Fitting a nanobody to a helical face of an HPt domain

The site on this HPt domain-containing protein from Tepidamorphaceae poses a mixed chemical problem. Its helices present hydrophobic side chains, a cluster of acidic residues and a group of arginines. A binder has to cover the greasy surface without leaving the charges around it stripped of water and short of partners.

Target sequence: MEKRMGRSANTHRTPEAISVTPTAPPVDLVHLTRHSLGDTELEREVLQLFVAQSSVYLNRLKEASNGEQWRRATRTISGAARGIGAWNLAASADTAALFGHNVEDDRSRNAIIDVENQITLVNAYIRSLFLIH

Starting nanobody (VHH), 121 residues: EVQLVESGGGLVQAGGFLRLSCELRGSSFRLVAVAWFRQAPGKEREFVAGMNLLTYYAEFVKGRFTISRDNAKSTVYLQMSSLKPEDTAIYFCARSDDFFGPWYPEDLDYWGRGTQVTVSS

Folding the sequences together gives this model.
Amino acid sequence: MEKRMGRSANTHRTPEAISVTPTAPPVDLVHLTRHSLGDTELEREVLQLFVAQSSVYLNRLKEASNGEQWRRATRTISGAARGIGAWNLAASADTAALFGHNVEDDRSRNAIIDVENQITLVNAYIRSLFLIH
Amino acid sequence: EVQLVESGGGLVQAGGFLRLSCELRGSSFRLVAVAWFRQAPGKEREFVAGMNLLTYYAEFVKGRFTISRDNAKSTVYLQMSSLKPEDTAIYFCARSDDFFGPWYPEDLDYWGRGTQVTVSS
């Protein structure tokens, strides 16, 4: 039963000729609810754990000194992101994995920046969920 | 002290069923990543199934084995069906300190002693 993607929406988005389109949230909560079987306390704990661990994951990526460390760091971020339904973060980590550590420094630096930006968006979103009653 | 205790192994005929159990002792069970690995004689230890929020299966066992957990008993199970002689191995339970970490042997921080599964033809 998928209540989350509720067509609750009396919300047909108006199809105006605008340059800005709505973006999906940084975390797919329907995915998370499906895999937690509706246990909201578990969902909260998993999301809080991600926020707590994400800086460790990012530091491992920034500090990778060879291709093996880089590959492991990107796979860890990608797996964690998929686990909570952070699809854009997962995509950024997968892209970083394709470049490898020994690719041009600019490409590795840009990949790290992209992953860091996505983690920032995900963490901000998660924190906002727990500020709302 | 973290301990993982496997049980449920034994001798079974091909096509049979077996349920392995892995009891986690000495730590909280709530947010735990646990996996089953197996090692046949003369072979490397290989991933079978793992569980954190999601479940993961090696391609060769998908559809025949099911990983599950009982939080009240701090126990993870591997339900095995349609067993083949090729499934004969020592089955190990392993745990990661990193709930989201990848499922390679070097990423698992704690290992049980293993339980023997023997599938006769």

All structures and binding outcomes here are computed predictions, and none has been measured. Residues are numbered sequentially along each chain, not by an antibody scheme. Substitutions are always in the binder, and each candidate is compared with its parent, the best design so far.

1. Q: Binder Leu31 in CDR1 touches target Glu45, and Leu53 in CDR2 touches target His35 and Ser36. Is predicted binding lower or higher after L31E and L53I? A: Lower, so the parent stays. The pose shifts, Glu31 finds no lasting partner, and Ile53 moves to target Leu42, Glu45 and Val46. Placing an acid beside Glu45 probably causes repulsion.

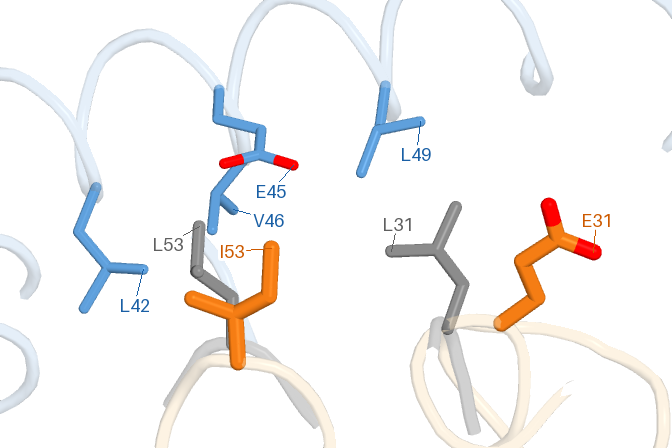
L53I and L31E near target Leu42, Glu45 and Val46, with the old binder laid onto the new pose, old side chains gray, new ones orange and target residues blue. In every panel, a dashed line is a polar contact in that particular model; the text follows the consensus of the predictions, so the two can differ.

2. Q: Binder Leu53 and Leu54 cover target His35, Ser36 and Gly83, while Asp98 in CDR3 hydrogen-bonds to target Tyr57 and pairs with Arg60. Is the L53A, L54D, D98S candidate an improvement or a regression? A: A large predicted regression, and it is dropped. No reliable pose emerges to explain it, though losing both hydrophobic bulk and a salt bridge is a plausible cause.

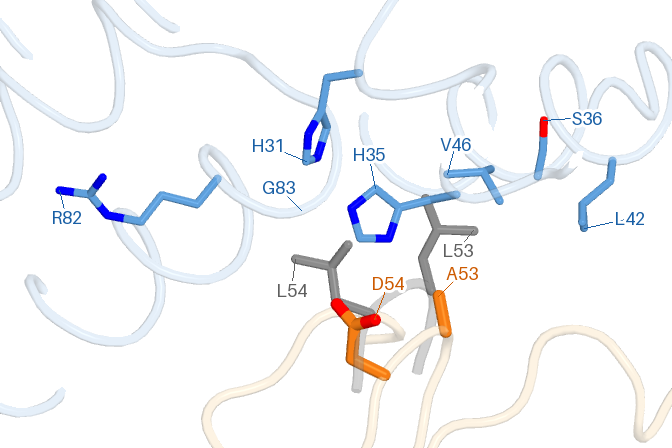
L54D and L53A beside target His31, His35, Ser36 and Gly83.

3. Q: Binder Leu31 touches target Glu45, Leu54 touches target His35 and Gly83, and Asp107 forms a salt bridge with target Arg72. What happens with L31F, L54M and D107N? A: Predicted binding decreases, and the parent stays. In a shifted pose, Phe31 adds target Leu42 and Val46, Met54 keeps only His35, and Asn107 just grazes Arg72. The lost charge pair may outweigh the added hydrophobic contact.

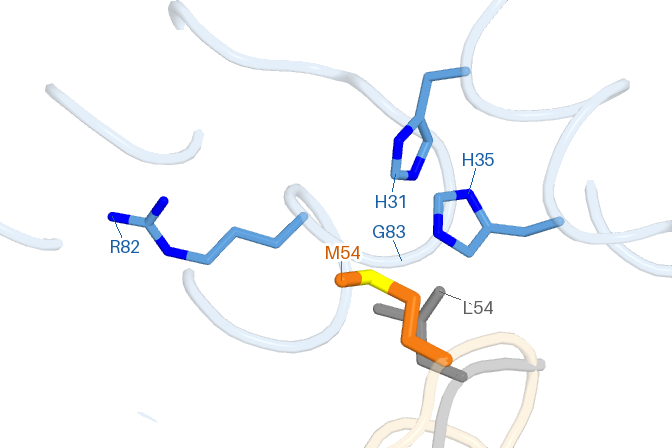
L54M beside target His31, His35, Arg82 and Gly83.

4. Q: Binder Leu54 lies against target His35 and Gly83, and Phe100 sits among target Val46, Leu49, Phe50, Tyr57, Ala80 and Ile84. Do L54Q and F100W weaken binding? A: Yes, they are predicted to, and neither is kept. Trp100 gains target Gly79 but loses Val46 and Ile84, Gln54 loses Gly83, and binder Pro102 leaves target Thr76. The larger ring may sit less well in this hydrophobic pocket.

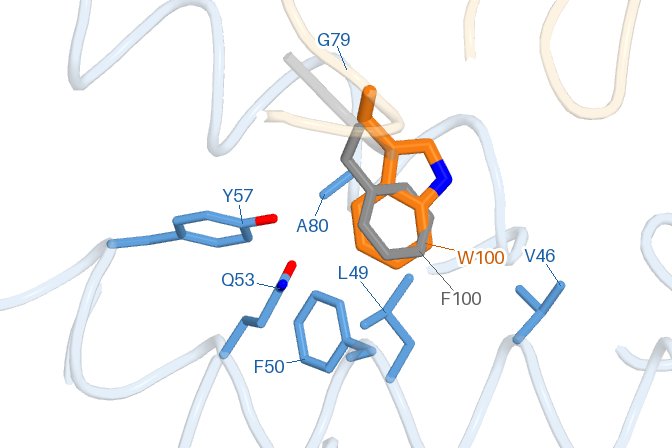
F100W among target Val46, Leu49, Phe50, Tyr57, Gly79 and Ala80.

5. Q: Binder Arg30 pairs with target Glu45, Leu53 touches target His35 and Ser36, and Tyr104 hydrogen-bonds to target Arg75. How do R30E, L53R and Y104F alter recognition? A: Predicted recognition worsens, so the parent stands. The binder shifts, Glu30 has no stable contact, and Arg53 takes over the bridge to Glu45. Phe104 still touches Arg75 without the hydrogen bond, and binder Asp107 loses its bridge to target Arg72. Reversing a charge that faces acidic residues probably contributes.

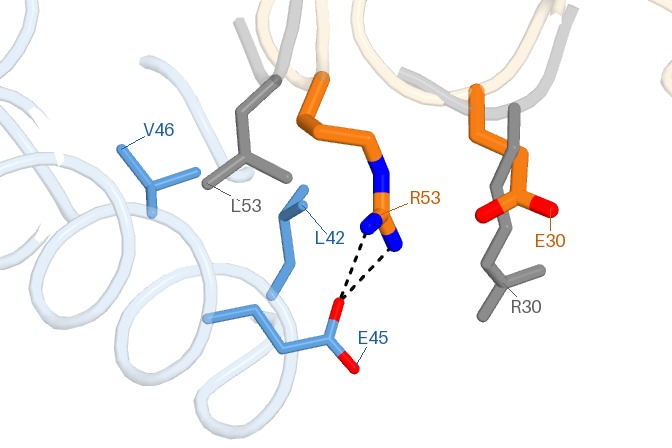
L53R and R30E near target Leu42, Glu45 and Val46, with the old binder laid onto the new pose.

6. Q: Binder Leu53 meets target His35 and Ser36, and Tyr104 bonds to target Arg75. Are L53F and Y104D expected to enhance or reduce affinity? A: They are expected to do neither, and the parent is retained. Phe53 extends to target Leu32, Leu42 and Val46, while Asp104 forms a salt bridge with Arg75. A gain at 53 might offset the loss of the ring at 104, or both changes might be neutral.

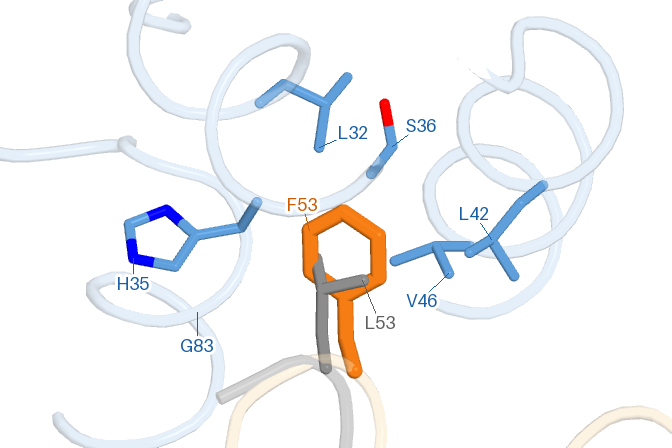
L53F among target Leu32, His35, Ser36, Leu42 and Val46.

7. Q: Binder Phe99 covers target Val46 and Leu49, and Glu106 pairs with target Arg72 while lying near the like-charged Glu68. Is predicted binding lower or higher after F99L and E106D? A: Lower, and both are discarded. Leu99 retains only Leu49, and Asp106 merely brushes target Arg71. Both smaller side chains seem to fall short of former partners, which new contacts from binder Leu54 and Tyr56 apparently cannot offset.

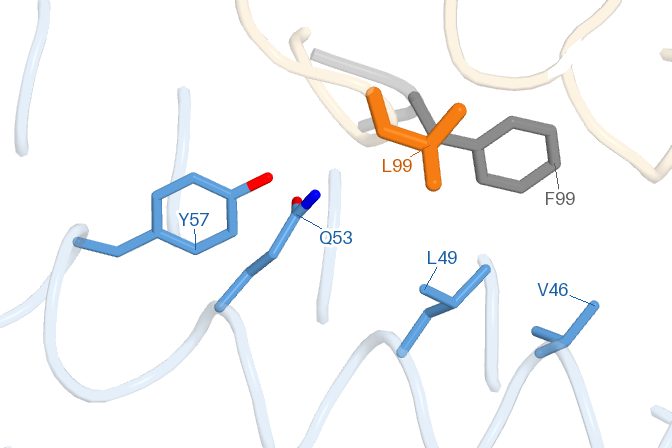
F99L beside target Val46, Leu49, Gln53 and Tyr57.

8. Q: Binder Phe100 occupies the hydrophobic pocket, while Tyr104 and Asp107 hold target Arg75 and Arg72, respectively. Is the F100I, Y104Q, D107Q candidate an improvement or a regression? A: A severe predicted regression, leaving the parent in place. The binder cannot be positioned reliably, so the cause is uncertain. Removing the pocket's aromatic ring while disturbing the arginine contacts may undermine CDR3 as a whole.

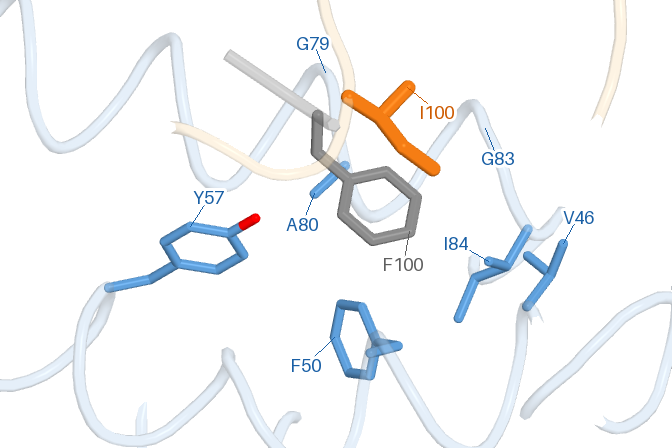
F100I among target Val46, Phe50, Tyr57, Ala80 and Ile84.

9. Q: Binder Leu53 and Leu54 both touch target His35, and Tyr104 bonds to target Arg75. What happens if L53T, L54I and Y104R are introduced? A: Predicted binding decreases, and none is kept. Thr53 touches target Leu32 and Val46 and hydrogen-bonds to the Gly83 backbone, while Ile54 meets target His31 and His35. Arg104 brings positive charge close to target Arg72 and Arg75, a likely penalty.

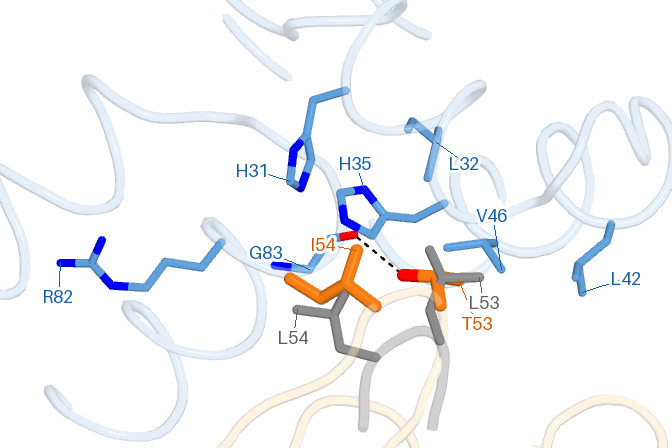
L53T and L54I near target His31, Leu32, His35, Val46 and Gly83.

10. Q: Binder Leu53 touches target His35 and Ser36, Gly101 has no regular partner, and Pro102 rests on target Thr76. Do L53W, G101Q and P102V weaken binding? A: No, they are predicted to strengthen it, and this candidate becomes the parent. In a shifted pose, Trp53 adds target Leu32, Leu42 and Val46 and hydrogen-bonds to the Gly83 backbone. Gln101 stays unengaged and Val102 keeps Thr76, while binder Asp98 loses its bridge to target Arg60 and Phe100 leaves target Tyr57. Tryptophan's broad ring and NH donor plausibly help, though its effect is not isolated.

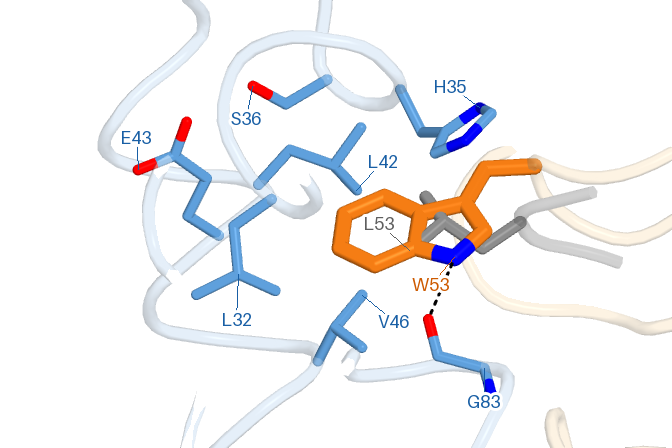
L53W among target Leu32, His35, Ser36, Leu42, Val46 and Gly83.

11. Q: Binder Leu31 touches target Glu45, and Phe99 covers target Val46 and Leu49. How do L31Y and F99W alter recognition? A: Modelled recognition worsens, so the parent stays. Tyr31 moves to Leu49, and Trp99 gains no new partners. As the pose shifts, binder Arg30 loses its bridge to target Asp39, and Trp53 loses its bond to target Gly83. The extra bulk may displace these neighbours.

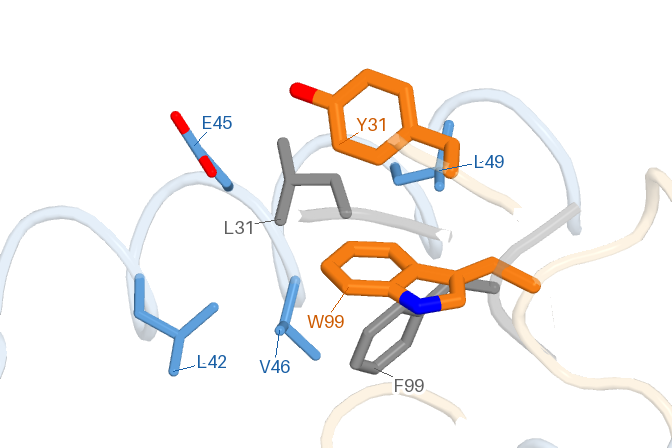
F99W and L31Y beside target Leu42, Glu45, Val46 and Leu49.

12. Q: Binder Trp53 spans target His35, Leu42 and Gly83, Phe100 fills its pocket, and Val102 touches target Thr76. Are W53N, F100M and V102D expected to enhance or reduce affinity? A: They are expected to reduce it sharply, and are dropped. With no dependable pose, the new contacts are unknown. Losing both well-embedded rings at once is a reasonable explanation.

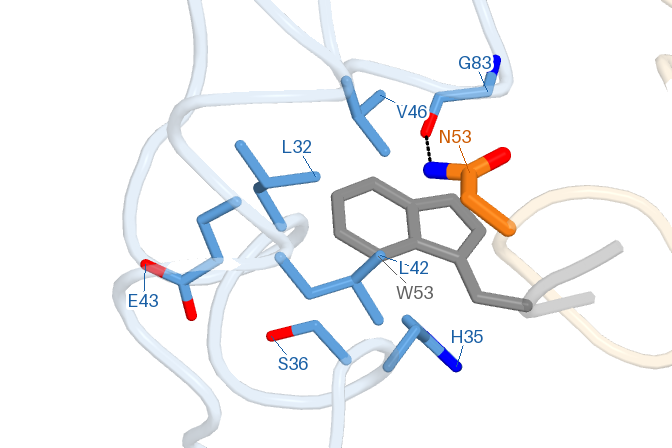
W53N among target Leu32, His35, Leu42, Val46 and Gly83.

13. Q: Binder Arg30 pairs with target Asp39 and Glu45, and Asp107 with target Arg72. Is predicted binding lower or higher after R30Y and D107W? A: Lower, and the parent stands. The pose shifts, with Tyr30 hydrogen-bonding to Glu45 and Trp107 lying against target Arg75 and bonding to Thr76. These neutral contacts appear not to repay the loss of salt bridges at both charged patches.

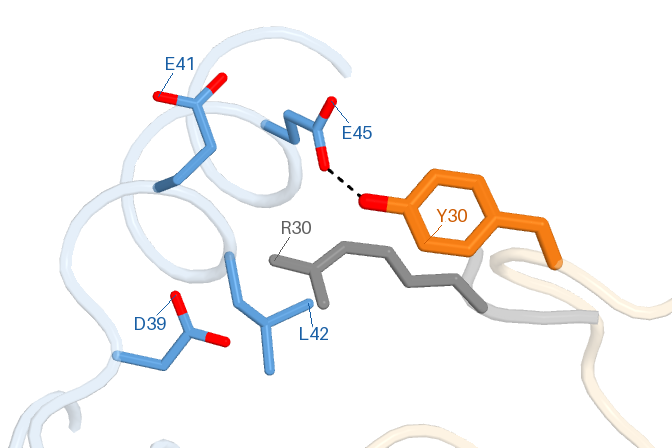
R30Y near target Asp39, Glu41, Leu42 and Glu45.

14. Q: Binder Leu54 now touches target His31 and His35, while Trp103 makes no persistent contact. Is the L54M, W103E candidate an improvement or a regression? A: A predicted improvement, and it becomes the parent. Met54 adds target Gly83, and Glu103 remains unengaged. Binder Gln101 gains a hydrogen bond to the target Thr76 backbone, while Glu106 trades its salt bridge with target Arg72 for a backbone hydrogen bond. Methionine's reach or extra negative charge near the arginines could help. L54M also appears in candidate 3, which fares worse, so it cannot take the credit alone.

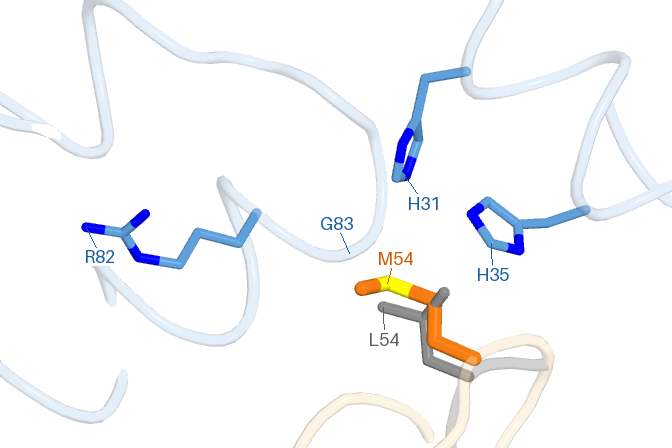
L54M beside target His31, His35, Arg82 and Gly83.

15. Q: Binder Asp98 hydrogen-bonds to target Tyr57, and Tyr104 leans on target Arg75. What happens with D98F and Y104F? A: Predicted binding falls steeply, and the parent stays. Phe98 touches target Gln53 instead of Tyr57, while Phe104 contacts target Arg72 and Arg75. Binder Phe99 loses target Leu49, and the hydrogen bonds from binder Gln101 and Glu106 disappear. Replacing the small polar Asp98 may unsettle the loop, although the missing tyrosine hydroxyl could also matter.

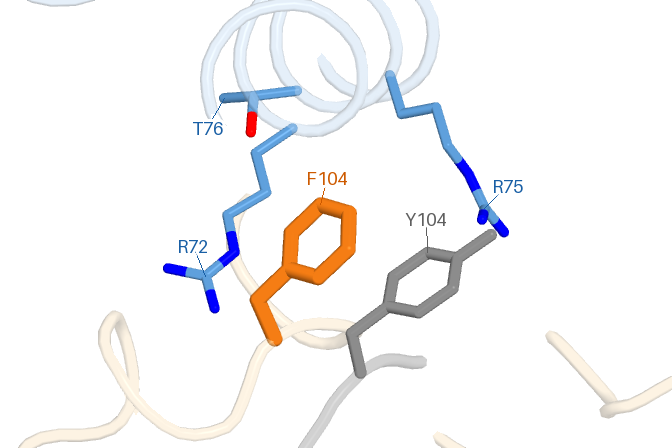
Y104F beside target Arg72, Arg75 and Thr76.

16. Q: Binder Trp53 makes broad contact and hydrogen-bonds with target His35 and Gly83. Binder Glu106 pairs with target Arg75, and Asp107 with both Arg72 and Arg75. Do W53Y, E106D and D107N weaken binding? A: Yes, by a large predicted margin, so none is kept. Tyr53 retains the Gly83 bond but loses the His35 bond and contact with target Ser36, Leu42 and Glu43. Asp106 pairs with Arg72, and Asn107 only skims target Thr76. Reduced ring coverage and lost charge pairing probably both contribute.

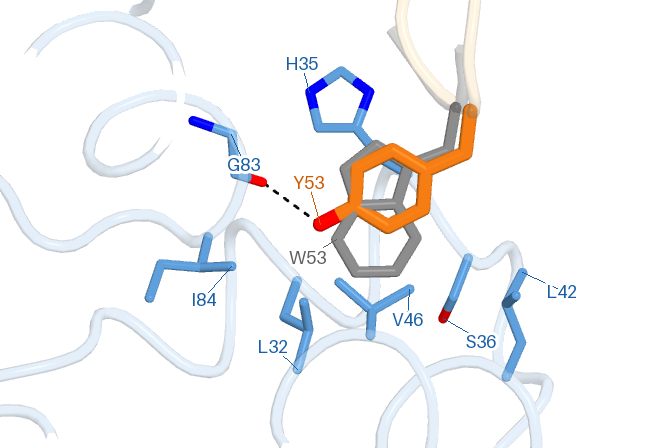
W53Y among target Leu32, His35, Ser36, Leu42, Val46 and Gly83.

The best design overall is candidate 14, which carries L53W, L54M, G101Q, P102V and W103E. It is predicted to bind far better than the starting nanobody, and its interface is modelled with confidence.

Final sequence: EVQLVESGGGLVQAGGFLRLSCELRGSSFRLVAVAWFRQAPGKEREFVAGMNWMTYYAEFVKGRFTISRDNAKSTVYLQMSSLKPEDTAIYFCARSDDFFQVEYPEDLDYWGRGTQVTVSS

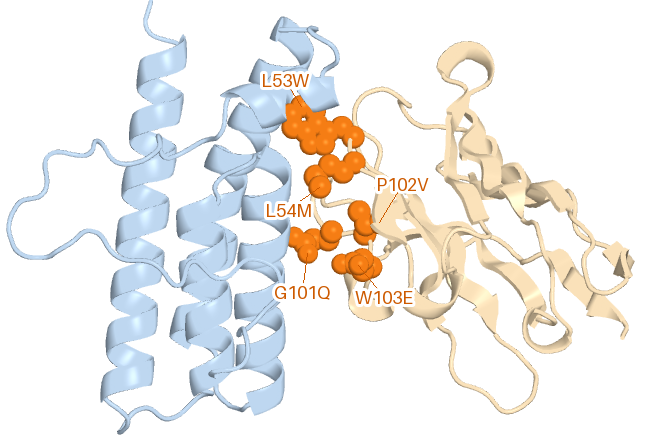
The whole final complex, with the target pale blue, the binder pale orange and side chains that differ from the start as orange spheres.

What does this target want from a binder? Every candidate combines substitutions, so the preferences at single positions are inferences. At the hydrophobic centre, the predictions favor tryptophan at binder position 53, where it covers target Leu32, His35, Leu42 and Val46 and bonds to the Gly83 backbone. They also favor methionine or leucine at 54, leucine at 31, and phenylalanines at 99 and 100 against target Val46 and Leu49.

Around that centre, they favor complementary polar groups: binder Arg30 facing target Asp39 and Glu45, Asp98 bonding to target Tyr57, and Glu106 and Asp107 facing target Arg72 and Arg75. Tyrosine suits position 104, where aspartate may also be tolerated. The predictions argue against placing like charges beside either charged patch, neutralizing position 107, shrinking Trp53, or swapping the CDR3 phenylalanines for larger or nonaromatic side chains.